Designing an antibody Fv against an ASCH domain-containing protein

The target is an ASCH domain-containing protein from Alphaproteobacteria, possibly a single domain of it.

Target sequence: MTVPKKALSVRAPWWWLILHGGKDIENRDWPTNYRGSVLIHASKWWGTTEVLLTMQEFGPLAERAGAPRVTMEQVRPYGGCIVGMVDIVGCVSASDSPWFFGDYGFQLANPVAFREPVPCKGALGFFTVSPDVMERVRAQVGGNRP

The site is mostly helical. The target's Thr49, Glu50, Leu52, Leu53, Thr54, Gln56, Glu57, Phe58, Pro60, Leu61 and Arg64 form a mixed polar and hydrophobic surface, joined by helical Trp14 and the loop residues Ser95, Pro98, Phe100 and Phe101. The binder is an antibody Fv whose residues are marked heavy or light and numbered sequentially along each chain.

Starting design: VH: QVQLQESGPGLVKPSETLSLTCTVSGFDITLYLLHWVRQAPGKGLEWLGVILYNGNTYYNTPFTSRLTISVDTSKNQFSLKLSSVTAADTAVYYCARFRFFRKDHWGQGTLVTVSS VL: EIVLTQSPDFQSVTPKEKVTITCRASQSVSNFLHWYQQKPDQSPKLLIKHATTRESGIPSRFSGSGSGTDFTLTINSLEAEDAATYYCQQWSLYSITFGQGTKLEIK

Both the structures and the binding outcomes here are computed predictions rather than measurements. Each mutant is built on the running best, initially the starting design, and compared with it.

1. What does heavy Leu31Ala do in CDR-H1? The mutant ranks far worse. The leucine lies against the target's Pro60, Leu61 and Arg64, and a methyl group is probably too small to cover that patch. The model cannot place the mutant reliably, so its new contacts are unknown.

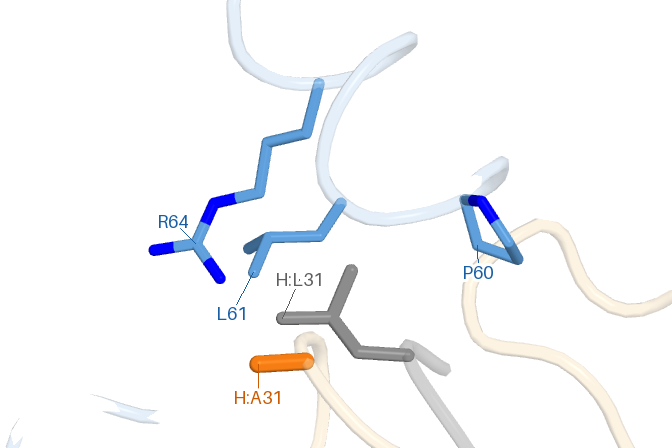
Heavy Leu31Ala beside the target's Pro60, Leu61 and Arg64, with the old side chain gray, the new one orange and target residues blue. Each close-up shows one of several predicted models, with close polar atoms joined by dashes; the text counts only contacts that most of the models share.

2. How does light Phe32Asp fare in CDR-L1? By the model, this mutant is far less likely to bind. The phenyl ring rests on the target's Thr49, Glu50 and Leu53, whereas aspartate yields no dependable complex. A likely reason is that it removes hydrophobic cover while bringing a negative charge near the target's Glu50.

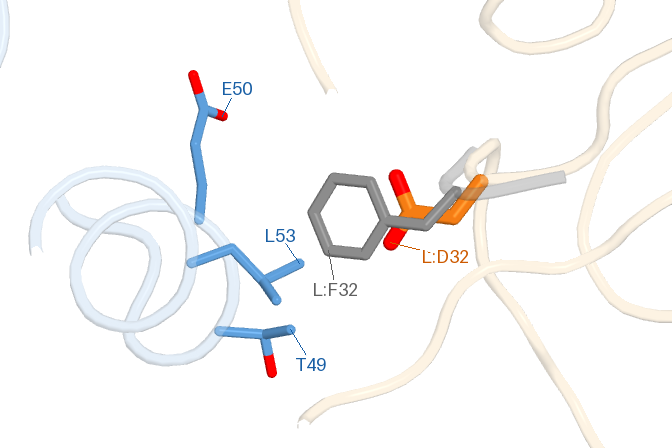
Light Phe32Asp with the target's Thr49, Glu50 and Leu53.

3. What follows from heavy Phe101Leu in CDR-H3? It comes out behind in the prediction. The ring sits among the target's Trp14, Thr54, Phe58 and Phe101, while the backbone hydrogen-bonds to the target's Glu57. The mutant's placement is uncertain, but leucine presumably fills this aromatic pocket less fully.

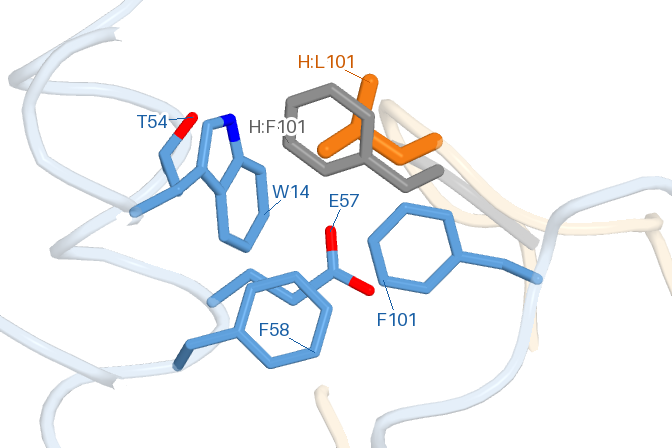
Heavy Phe101Leu among the target's Trp14, Thr54, Glu57, Phe58 and Phe101.

4. What is the effect of heavy Asp28Ser in CDR-H1? The mutation is predicted to be damaging. Aspartate forms a salt bridge with the target's Arg64, which neutral serine cannot do. That loss may explain the result, though there is no trustworthy mutant structure to check.

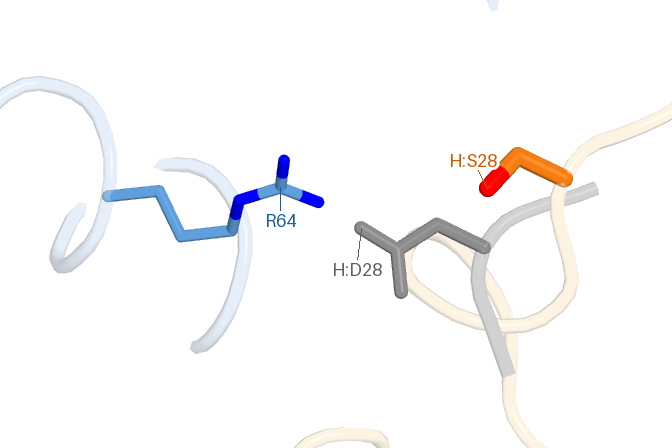
Heavy Asp28Ser near the target's Arg64.

5. Where does light Trp91Tyr, in CDR-L3, rank? It ranks better and becomes the running best. Tryptophan hydrogen-bonds to the target's Gln56, whereas tyrosine makes no lasting contact with the target. Meanwhile heavy Arg102 leaves the target's Phe100 and Phe101 to pack against the target's Glu57 and form backbone hydrogen bonds with it. The benefit may be indirect, with the smaller ring letting CDR-H3 settle differently.

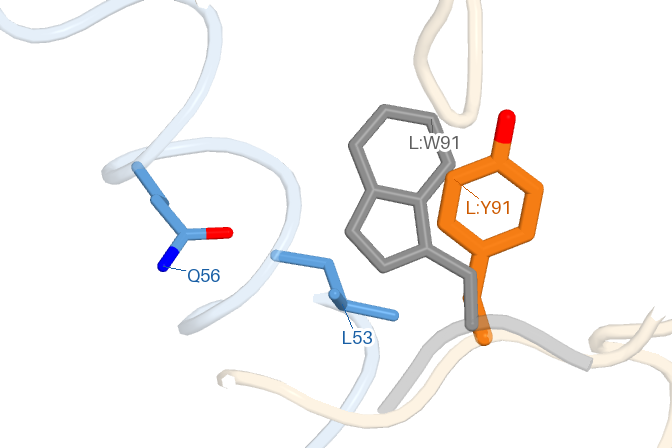
Light Trp91Tyr with the target's Leu53 and Gln56.

6. What happens when heavy Phe100Tyr adds a hydroxyl in CDR-H3? The prediction is about level, so phenylalanine stays. Both residues hydrogen-bond to the target's Glu57 through their backbone, an interaction that has no need of the hydroxyl.

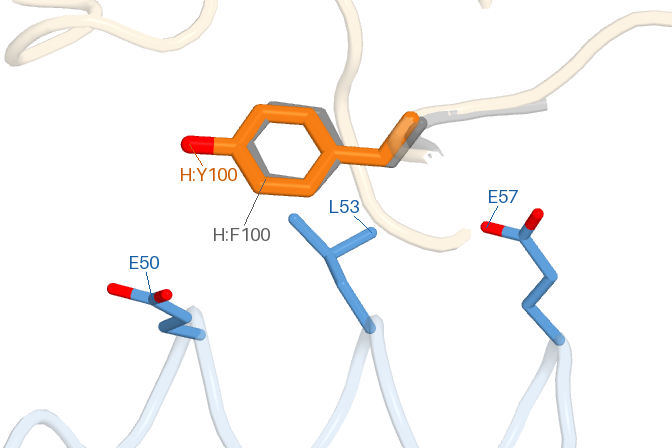
Heavy Phe100Tyr with the target's Glu50, Leu53 and Glu57.

7. How does heavy Phe101Trp compare in CDR-H3? It comes out ahead in the prediction and is carried forward. Tryptophan keeps the packing against the target's Trp14, Thr54, Glu57, Phe58 and Phe101, along with the backbone bond to Glu57. It also hydrogen-bonds to the target's Thr54 and reaches the target's Glu50, which heavy Phe100 now touches too. The indole seems to suit this pocket by offering both a broader aromatic face and a hydrogen-bond donor.

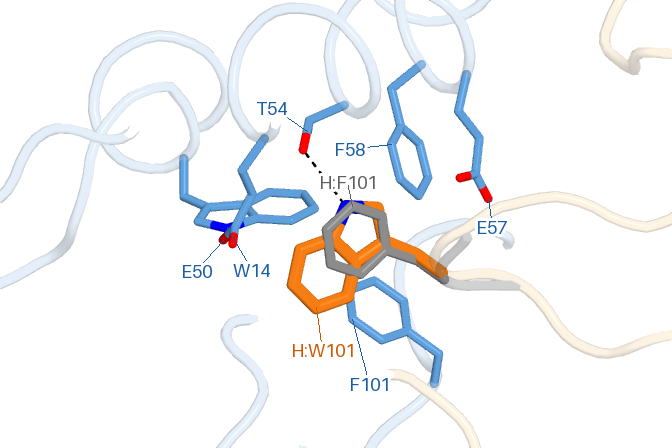
Heavy Phe101Trp among the target's Trp14, Glu50, Thr54, Glu57, Phe58 and Phe101.

8. With tryptophan next door, what does heavy Phe100Tyr do? It is predicted to be tolerated, with no clear gain, and is not kept. Tyrosine preserves the packing on the target's Glu50 and Leu53 and the backbone bond to Glu57, and adds a hydrogen bond to Glu50. That bond may only repay the cost of taking water away from the two polar groups.

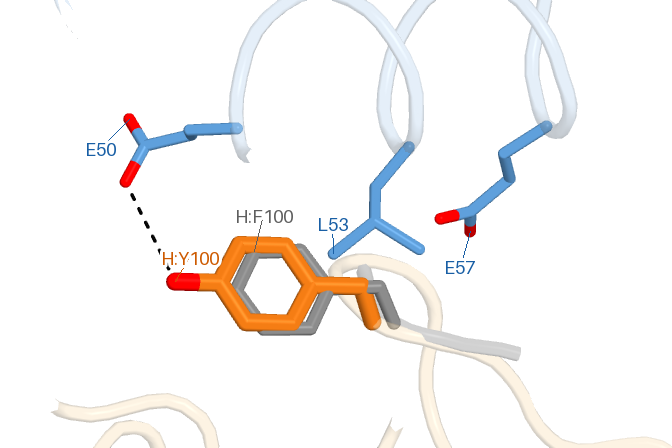
Heavy Phe100Tyr beside the target's Glu50, Leu53 and Glu57.

9. What comes of light Ser92Lys in CDR-L3? The model makes this mutant less likely to bind. Serine only grazes the target's Leu53, and lysine only brushes its Thr49. Neighbouring light Leu93 loses its packing on the target's Leu53 and its backbone bond to the target's Gln56, while light Tyr94 gains packing and a hydrogen bond with that glutamine. The long, charged side chain may shift the loop without finding a partner of its own.

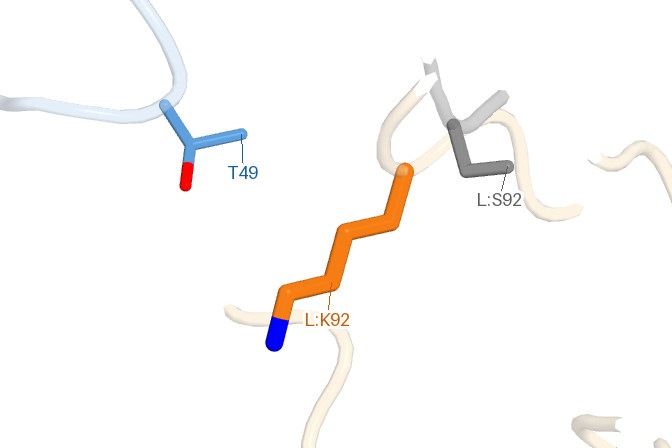
Light Ser92Lys near the target's Thr49.

10. How does the design respond to heavy Leu33Met in CDR-H1? It ranks about the same, and leucine stays. Both side chains lean on the target's Gln56, so the more flexible methionine appears to do the same job.

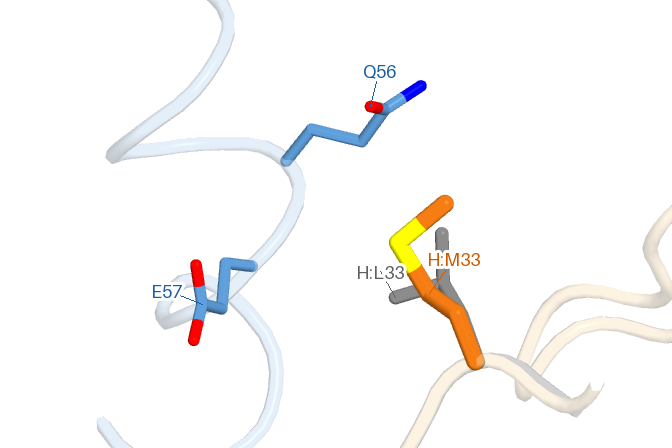
Heavy Leu33Met with the target's Gln56 and Glu57.

11. Where does heavy Trp101Val, in CDR-H3, land? It falls far behind in the prediction. Valine still touches the target's Trp14, Phe58 and Phe101 and keeps the backbone bond to Glu57. It gives up the packing on the target's Glu50, Thr54 and Glu57 and the hydrogen bond to Thr54, probably leaving much of the pocket empty.

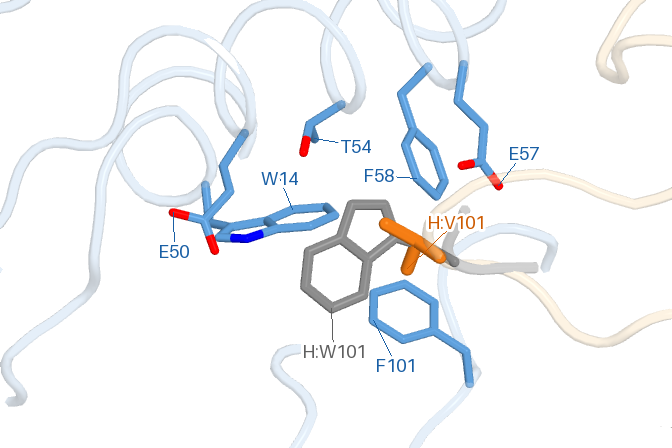
Heavy Trp101Val among the target's Trp14, Glu50, Thr54, Glu57, Phe58 and Phe101.

12. And what of heavy Trp101Leu? This mutant also ranks far worse. Leucine keeps and loses the same contacts as valine, and new packing of light Tyr91 on the target's Leu53 does not compensate. With tryptophan ahead of phenylalanine and phenylalanine ahead of leucine, the pocket appears to reward a large, flat ring beyond simple hydrophobicity.

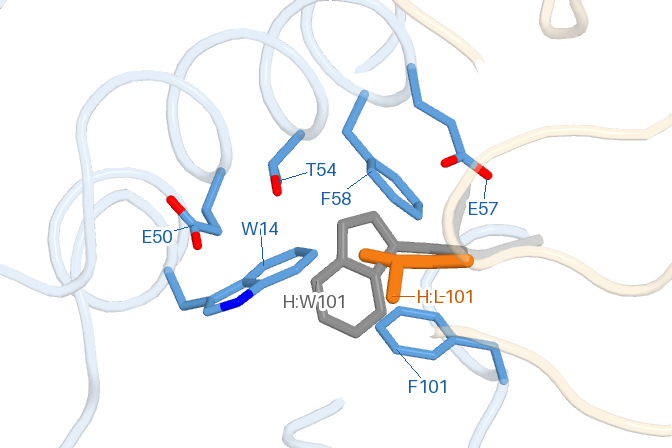
Heavy Trp101Leu among the target's Trp14, Glu50, Thr54, Glu57, Phe58 and Phe101.

13. What does heavy Arg102Met do in CDR-H3? It is predicted to be advantageous and joins the running best. Arginine forms a salt bridge with the target's Glu57 and hydrogen-bonds to that residue's backbone. Methionine loses both, but keeps its own backbone bond to Glu57, still packs against the target's Glu57 and Phe58, and reaches the target's Pro98. Elsewhere the target's Arg64 loses a salt bridge with heavy Asp28 and a hydrogen bond with heavy Thr30. A plausible reading is that a nonpolar chain suits the space between phenylalanine and proline well enough to outweigh these polar losses.

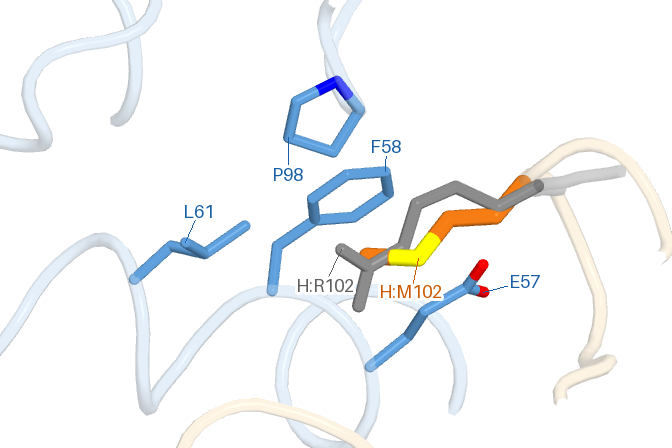
Heavy Arg102Met with the target's Glu57, Phe58, Leu61 and Pro98.

14. How does heavy Leu31Thr fare in CDR-H1? The mutant is far less likely to bind, by the model. Like leucine, threonine touches the target's Pro60, Leu61 and Arg64. Elsewhere, heavy Arg99 and light Lys49 lose hydrogen bonds to the target's Gln56 and Phe101 respectively, heavy Met102 trades packing on the target's Glu57 for its Phe101, and heavy Asp28 and Arg99 gain salt bridges. These mixed changes do not readily explain so large a drop. Taken with the alanine mutant, it suggests that the patch needs leucine's hydrophobic bulk.

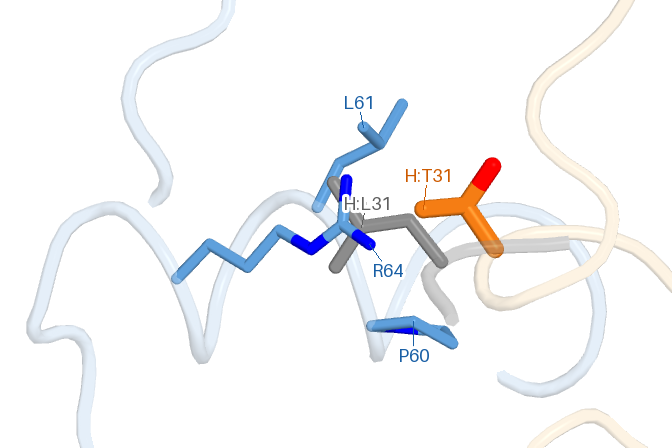
Heavy Leu31Thr beside the target's Pro60, Leu61 and Arg64.

15. What happens when heavy Leu33Phe brings a ring into CDR-H1? The prediction is about even, and the running best stands. Phenylalanine rests on the target's Gln56 as leucine does. Heavy Asp28 regains its salt bridge with the target's Arg64, and heavy Lys103 meets the target's Phe101. However, light Phe32 loses the target's Glu50, and light Leu93 loses the target's Leu52 and its backbone bond to Gln56. The gains and losses may cancel.

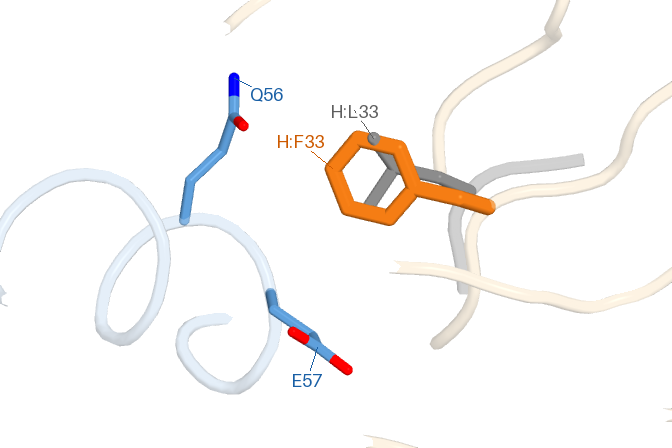
Heavy Leu33Phe with the target's Gln56 and Glu57.

16. What is the effect of heavy Arg99Asn in CDR-H3? It is predicted to be severely damaging. Asparagine still lies against the target's Glu57 but lacks arginine's hydrogen bond to the target's Gln56. Light Leu93 also loses its backbone bond to that glutamine, although light Tyr94 now packs there, and heavy Phe100 parts from the target's Glu50. Arginine's reach, and perhaps its positive charge beside a glutamate, seems important here.

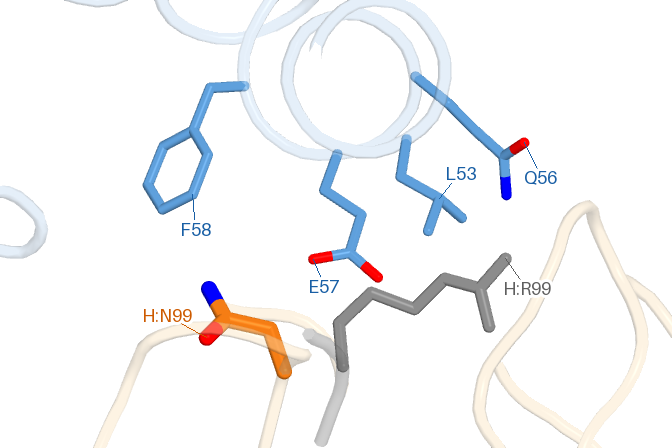
Heavy Arg99Asn with the target's Leu53, Gln56, Glu57 and Phe58.

17. How does light Leu93Arg compare in CDR-L3? It ranks worse. Leucine nestles against the target's Leu52 and Leu53 and bonds through its backbone to the target's Gln56, whereas arginine merely skims Leu53 and Gln56. Heavy Asp28 pairs with the target's Arg64 again and light Tyr94 meets the target's Gln56, but these apparently cannot offset placing a charge at a hydrophobic patch.

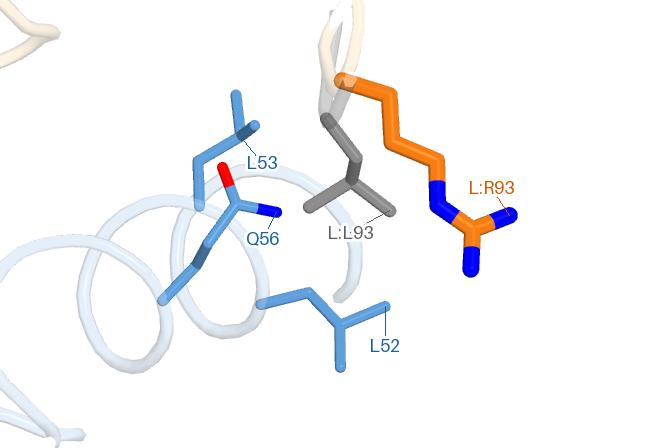
Light Leu93Arg with the target's Leu52, Leu53 and Gln56.

The best design overall carries light Trp91Tyr, heavy Phe101Trp and heavy Arg102Met. It ranks far better than the start, and its interface is predicted with confidence.

Final design: VH: QVQLQESGPGLVKPSETLSLTCTVSGFDITLYLLHWVRQAPGKGLEWLGVILYNGNTYYNTPFTSRLTISVDTSKNQFSLKLSSVTAADTAVYYCARFRFWMKDHWGQGTLVTVSS VL: EIVLTQSPDFQSVTPKEKVTITCRASQSVSNFLHWYQQKPDQSPKLLIKHATTRESGIPSRFSGSGSGTDFTLTINSLEAEDAATYYCQQYSLYSITFGQGTKLEIK

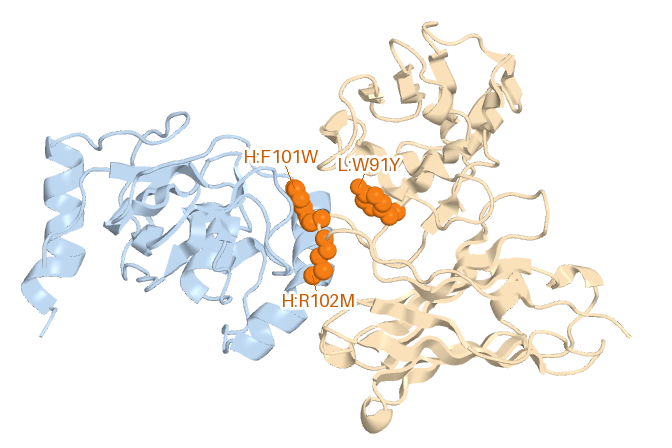
The whole final complex, with the target pale blue, the binder pale orange and the side chains that differ from the start as orange spheres.

The predictions favor an interface centred on CDR-H3, where the backbone of heavy residues 100 to 102 hydrogen-bonds to the target's Glu57. Heavy 101 does best as tryptophan, which fills the pocket lined by the target's Trp14, Phe58 and Phe101 and bonds to its Thr54. Heavy 102 prefers methionine to arginine beside the target's Phe58 and Pro98, while heavy 99 favors a long arginine that can reach the target's Gln56.

Around this centre, the model favors sizeable hydrophobic side chains: heavy Leu31 on the target's Pro60 and Leu61, light Phe32 on its Thr49, Glu50 and Leu53, and light Leu93 on its Leu52 and Leu53. Light 91 does better as tyrosine than as tryptophan, even without a steady contact. Heavy 33 accepts leucine, methionine or phenylalanine, and heavy 100 accepts phenylalanine or tyrosine. Heavy 28 prefers aspartate to serine in the starting design, though its salt bridge is absent from the final complex.

The predictions argue against small residues at heavy 31, aliphatic ones at heavy 101, a short neutral one at heavy 99, and the charges tried at light 32, 92 and 93. On this surface they tend to reward well-filled hydrophobic contacts more than an extra salt bridge or hydrogen bond.